# Fitting a nanobody to a Parabacteroides DUF3859 protein

A surface that mixes aromatic rings with charged groups poses a chemical problem: a binder must cover the nonpolar parts while replacing the hydrogen bonds that polar neighbours lose as water leaves. The target here, a DUF3859 domain-containing protein from an unclassified Parabacteroides, presents such a surface to a 126-residue nanobody. Nothing has been measured; all structures and outcomes are computed predictions.

Target sequence: MPKIAPVFSIKSYGLYTAWDRGSKDLPKIIKHTLDIPAELGVEFGFILSVKKGKGEILEYCIDHPPFCDEDGKVMPPFVGTYFVNSNDFEFFLGDTIWEPADDKRGTWTLVVSYKGKEVARKCFNIF

Starting nanobody: EVQLVESGGGLVQAGDSLRLSCTASGRTISNYIMAWFRQAPGKEREFVSVIRVGSRSRDYADSVRGRFSISADSAKNTVYLQMNSLKPEDTAVYYCAVSEVPYGAGSRSPGFYDHWGQGTQVTVSS

Numbering is sequential along each chain, not by an antibody scheme. The nanobody initially engages mostly through its second and third binding loops, CDR2 and CDR3. Each variant is made from, and compared with, the best design so far, and only improvements are carried forward.

## Arg52Val

For binding to the target, Arg52Val is predicted to be harmful. In CDR2, Arg52 lies against target Phe78 and Trp98 and forms a salt bridge with target Asp95. Valine keeps only the Trp98 contact. Arginine probably suits this spot because its long side chain can cover rings while delivering a positive charge to the acid.

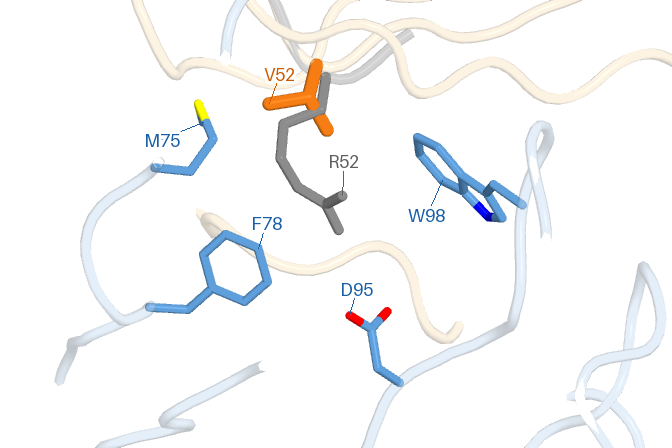
Arg52Val near target Met75, Phe78, Asp95 and Trp98, with the old side chain gray, the new one orange and target residues blue. Only one of the repeated predictions is pictured each time, with dashes for its possible hydrogen bonds; only those that persist from model to model count as bonds in the text.

## Pro102Leu and Gly104Tyr

With Pro102Leu and Gly104Tyr in CDR3, the predicted grip on the target loosens. Proline rests on target Tyr60 and Phe78, which leucine only grazes. The new tyrosine keeps glycine's backbone hydrogen bond to target Asp95 and presses against Phe78, Asp95 and Trp98. Meanwhile, binder Arg52 loses its salt bridge and its Trp98 contact, suggesting competition for space, though either mutation could be responsible.

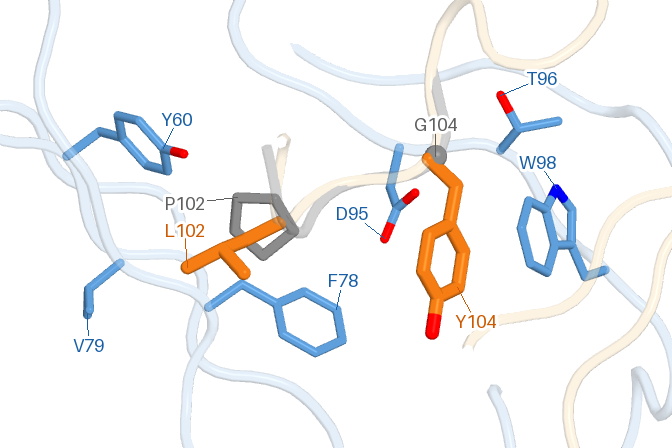
Pro102Leu and Gly104Tyr with target Tyr60, Phe78, Asp95 and Trp98.

## Val101Ile and Ser107Ala

Val101Ile with Ser107Ala yields a binder expected to grip more firmly, and both CDR3 mutations are kept. Position 101 trades a glancing contact with target Tyr60 for one with Arg21. Alanine settles against target Trp98, which serine only brushes, while binder Ala105 loses contact with target Glu43. A methyl group plausibly suits the tryptophan ring better than a hydroxyl, but neither mutation is tested alone.

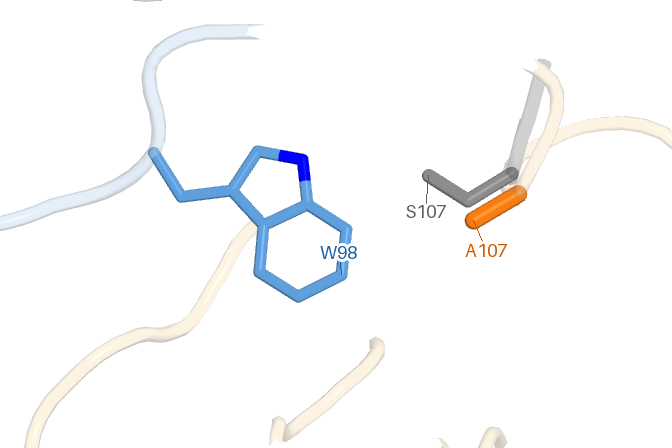
Ser107Ala beside target Trp98.

## Val50Ile and Gly106Asn

As far as predicted binding goes, Val50Ile with Gly106Asn is strongly detrimental. CDR2 position 50 touches target Trp98 either way. In CDR3, asparagine leans on target Trp19, which glycine only skims. Binder Gly104 gains a backbone hydrogen bond to target Thr96, but binder Pro102 leaves target Phe78, and binder Ser109 loses contacts with target Asp20 and Arg21. Added bulk may be shifting the loop.

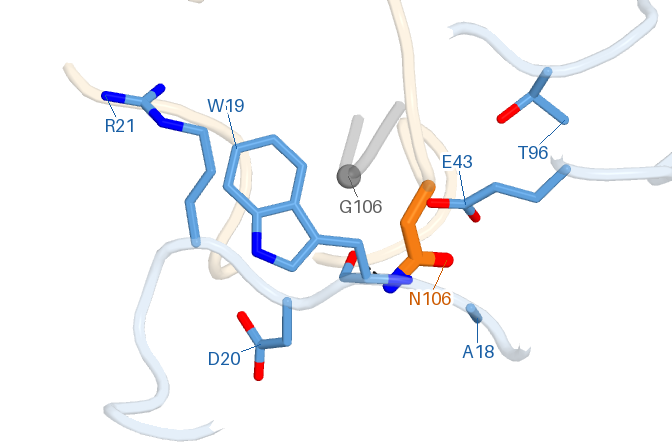
Gly106Asn among target Trp19, Arg21, Glu43 and Thr96.

## Asn31Met

Against the best design so far, Asn31Met likely ties on predicted binding. This CDR1 asparagine hardly reaches target Met75, and methionine finds no lasting partner, so there seems little to gain or lose. Asn31 stays.

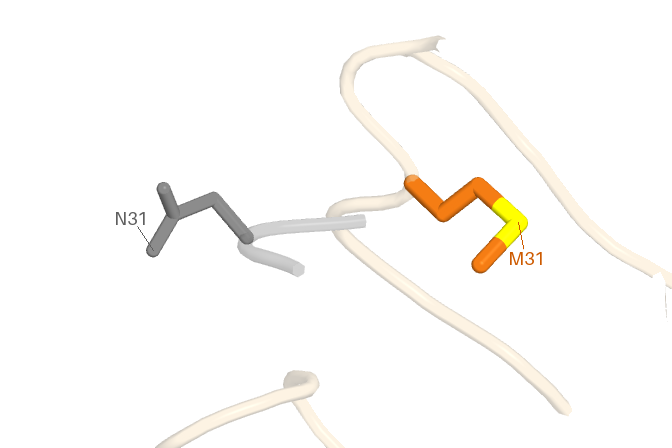
Asn31Met, with the old binder laid onto the new pose and no target residue close enough to draw.

## Ser57Asp and Ala107Pro

For binding, Ser57Asp with Ala107Pro is predicted to be very harmful. In CDR2, aspartate replaces serine's hydrogen bond to target Lys104 with a salt bridge and touches Trp98, but it also approaches the like charge of target Asp103. In CDR3, proline keeps the Trp98 contact and adds target Thr96. Other contacts rearrange, with binder Asp59 and Tyr60 leaving target Trp98 and Glu99, respectively. Charge repulsion or proline's constrained backbone could outweigh the gains.

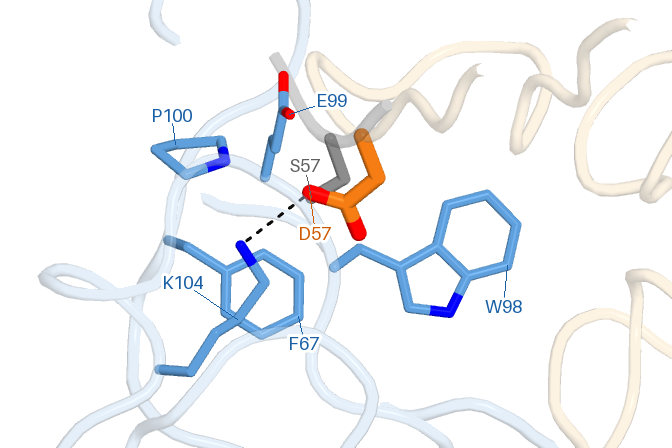
Ser57Asp near target Trp98, Glu99 and Lys104.

## Arg56Ser and Gly104Tyr

The modelled grip of the Arg56Ser and Gly104Tyr variant loosens sharply. CDR2 position 56 only skirts the target before and after. Tyrosine retains the backbone bond to target Asp95 and adds packing against Thr96 and Trp98, yet binder Ala105 leaves target Phe92 and binder Ser109 loses its bond to the target Arg21 backbone. A large residue at 104 may again be displacing its neighbours, although losing the arginine could also matter.

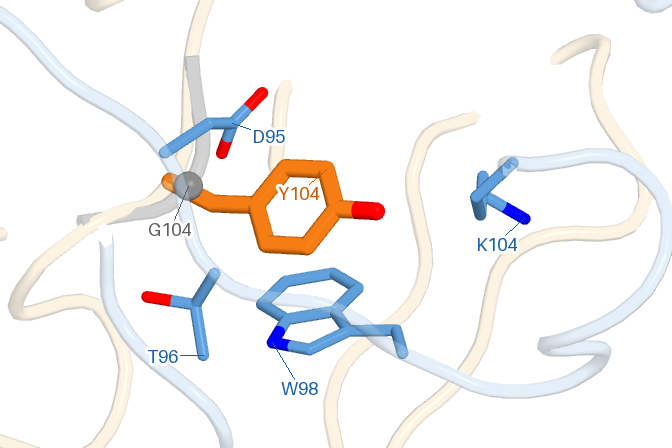
Gly104Tyr with target Asp95, Thr96, Trp98 and Lys104.

## Gly54Ser and Ala105Tyr

Gly54Ser with Ala105Tyr yields a binder predicted to hold much less firmly. In CDR2, serine preserves the backbone hydrogen bond with target Glu70 and adds contact with Met75. In CDR3, tyrosine stays on target Phe92 but exchanges alanine's contacts with Arg21 and Asp95 for Trp19 and Thr96. Binder Ser109 also loses contacts with target Asp20 and Gly22. The ring may be too large here, though its effect is not isolated.

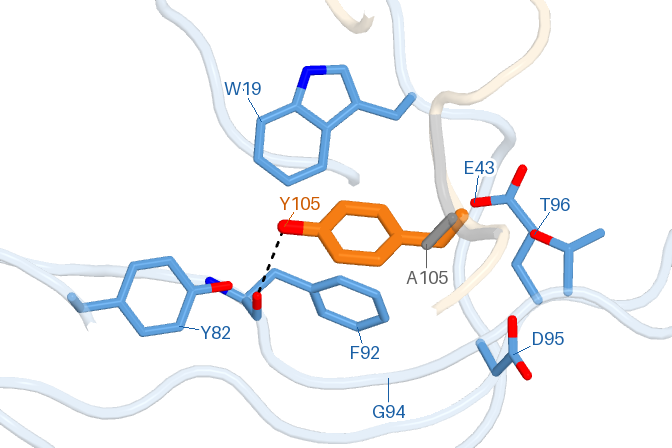
Ala105Tyr among target Trp19, Phe92, Asp95 and Thr96.

## Asp59Asn

As far as computed binding goes, Asp59Asn is detrimental. Both residues lie against target Trp98 from CDR2, so the contacts do not explain the loss. The mutation removes a charge while nearly preserving shape, which hints at an electrostatic cause.

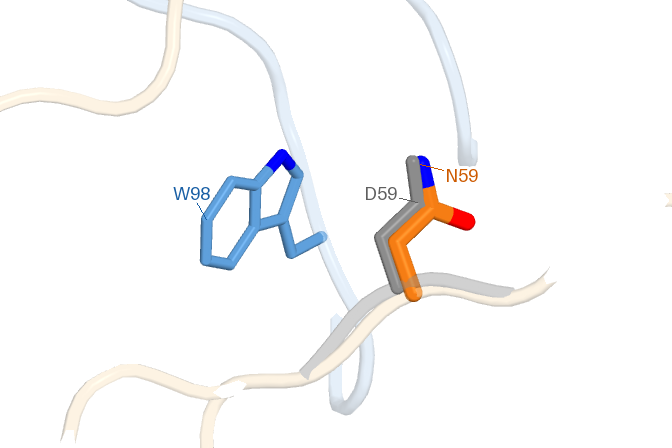
Asp59Asn beside target Trp98.

## Ser55Arg

Against the best design so far, Ser55Arg likely loses on predicted binding. Arginine keeps this CDR2 position's contact with target Met75, reaches Cys68 and Phe78, and hydrogen-bonds to His64. However, hydrogen bonds from binder Gly54 to target Glu70 and from binder Ser57 to target Lys104 disappear, as does binder Ser109's packing against target Asp20. The longer side chain apparently costs more elsewhere than it earns locally.

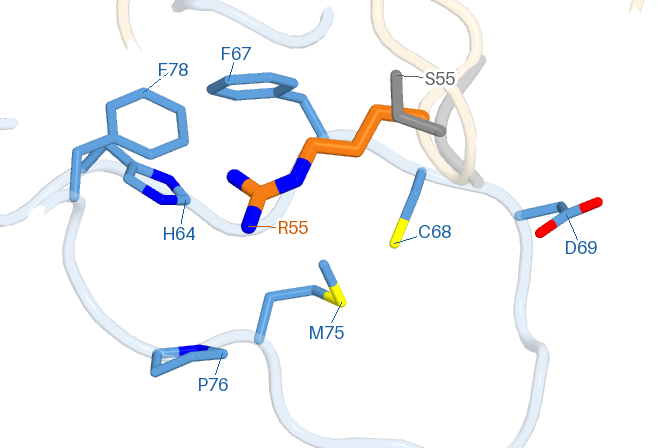
Ser55Arg with target His64, Cys68, Met75 and Phe78.

## Gly104Ile and Phe112Met

For binding to the target, Gly104Ile with Phe112Met is computed to be very harmful. Isoleucine maintains the backbone bond to target Asp95 and sits against Asp95 and Trp98. Further along CDR3, methionine gives up phenylalanine's contact with target Arg21. Aromatic rings pair well with arginine's flat, charged end, so that loss may matter, as may the loss of glycine's backbone freedom.

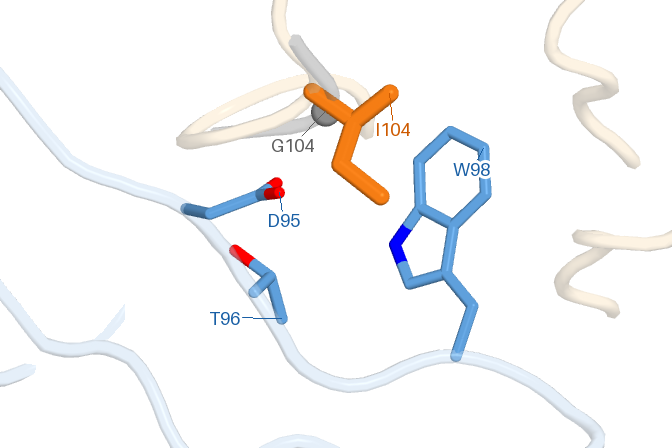
Gly104Ile near target Asp95, Thr96 and Trp98.

## Ser57Arg and Ala105Tyr

With Ser57Arg and Ala105Tyr, the expected grip loosens greatly. Beforehand, binder Ser57 bonds to target Lys104, and binder Ala105 contacts target Arg21, Phe92 and Asp95. The variant cannot be placed reliably on the target, so its contacts are unknown. Repulsion from Lys104 and crowding around the tyrosine are only conjectures.

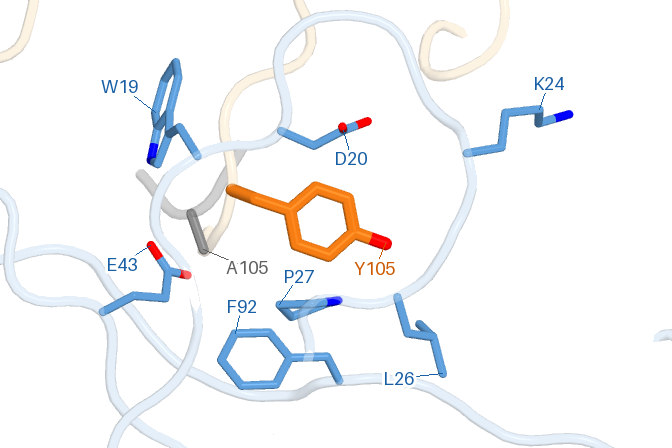
Ala105Tyr in an uncertain placement near target Trp19, Asp20, Glu43 and Phe92.

## Tyr103Asn

Tyr103Asn yields a binder predicted to grip more firmly, and it is carried forward. The CDR3 tyrosine hydrogen-bonds to target Arg21 and Tyr82 and lies against target Tyr60, Ile62 and Leu93. Asparagine still touches Tyr60 and Ile62, adds Phe78, and bonds instead to Tyr60 and the backbone of target Gly94. This mutation acts alone, so it earns the credit. Its compact amide probably fits the polar groups among these nonpolar side chains better.

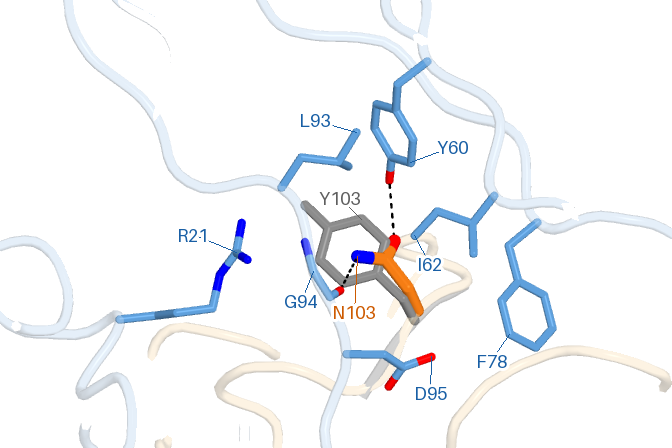
Tyr103Asn among target Tyr60, Ile62, Phe78 and Gly94.

## Gly54Ala and Pro110Glu

As far as predicted binding goes, Gly54Ala with Pro110Glu is beneficial, and both are kept. Alanine preserves the backbone bond with target Glu70 and sets its methyl group against the nonpolar Met75. CDR3 position 110 has no stable target contact in either form. Binder Arg56 gains a salt bridge with target Glu70 and binder Arg58 settles against target Glu99, while binder Ser109 loses its hydrogen bond to target Asp20. Better seating of CDR2 is plausible, but the glutamate could contribute indirectly.

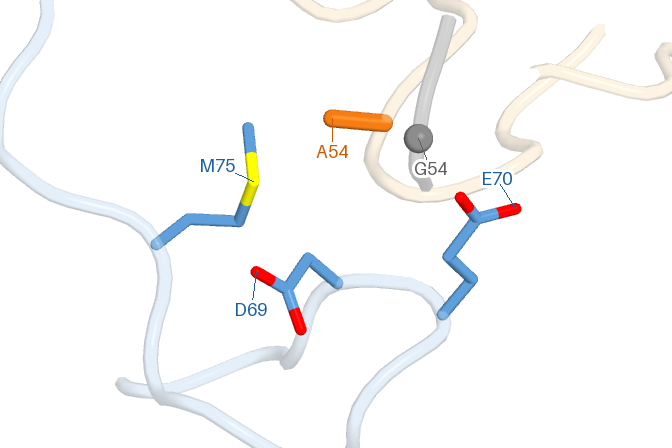
Gly54Ala with target Asp69, Glu70 and Met75.

## Val50Met and Ser55Ile

Against the best design so far, Val50Met with Ser55Ile likely loses on modelled binding. Both CDR2 positions retain their target partners: Trp98 for position 50, and Phe67 and Met75 for position 55. Yet binder Ile33, Arg52 and Ser57 all lose contact with Trp98, suggesting that the larger side chains disturb the fit around that ring.

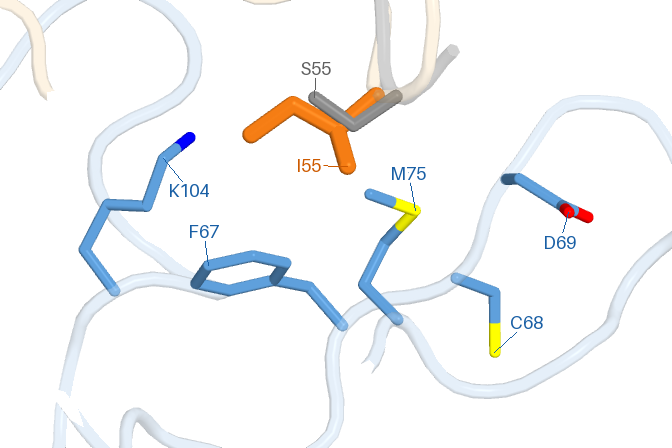
Ser55Ile near target Phe67 and Met75.

## Arg58Met

For binding, Arg58Met is predicted to be inconsequential, so Arg58 stays. Methionine loses the packing against target Glu99 but keeps the hydrogen bond between the two backbones. That bond needs no particular side chain, which may explain the tolerance at this CDR2 position.

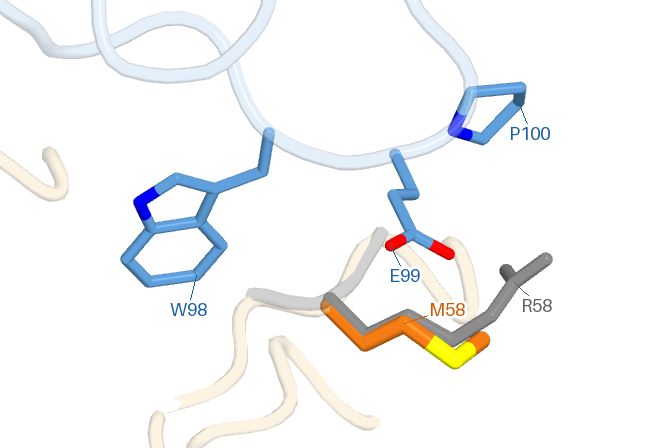
Arg58Met beside target Trp98, Glu99 and Pro100.

## Ser109Gly

The predicted grip of the Ser109Gly variant neither tightens nor loosens. In CDR3, serine touches target Asp20 and bonds to the Arg21 backbone, whereas glycine only brushes that target loop. Ser109 stays, but its contacts appear dispensable here, a reason for caution in blaming earlier setbacks on their loss.

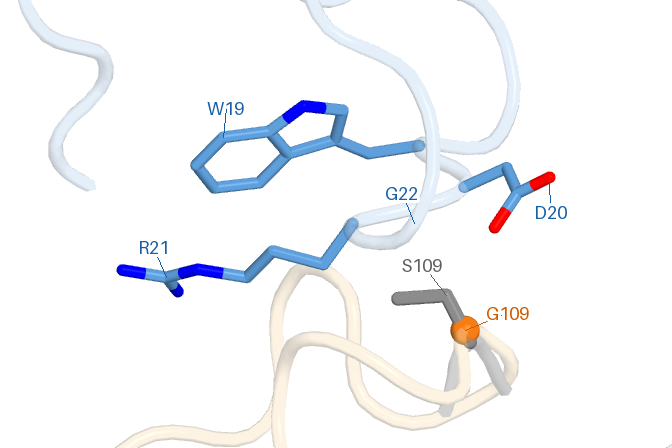
Ser109Gly with target Trp19, Asp20, Arg21 and Gly22.

## The final design

The best design overall carries Gly54Ala, Val101Ile, Tyr103Asn, Ser107Ala and Pro110Glu. It is predicted to bind far better than the starting nanobody, with a confidently modelled interface.

Final sequence: EVQLVESGGGLVQAGDSLRLSCTASGRTISNYIMAWFRQAPGKEREFVSVIRVASRSRDYADSVRGRFSISADSAKNTVYLQMNSLKPEDTAVYYCAVSEIPNGAGARSEGFYDHWGQGTQVTVSS

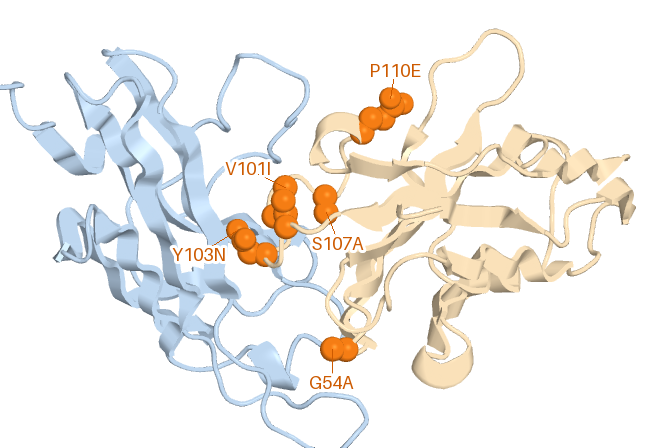
The final complex, with the target pale blue, the binder pale orange and side chains that differ from the start as orange spheres.

## What this target wants from a binder

The predictions favor a close fit around target Trp98, supplied by binder Ile33, Val50, Arg52, Ser57, Asp59 and Ala107. Single mutations support arginine at binder position 52, bridging to target Asp95, aspartate at 59, and asparagine at 103, bonding to target Tyr60 and Gly94. Alanines at binder positions 54 and 107 are favored too, though each arrives with a second mutation. Binder Arg56 and framework Arg65 pair with target Glu70 and Glu99, while binder Ile101 and Phe112 cover target Arg21.

The predictions disfavor added bulk at binder positions 50, 55 and 104 through 106, and either charge at 57, with the caveat that most of this evidence comes from paired mutations. Positions 31, 58 and 109 tolerate the substitutions tried. Overall, they favor side chains that complement the target without dislodging their neighbours.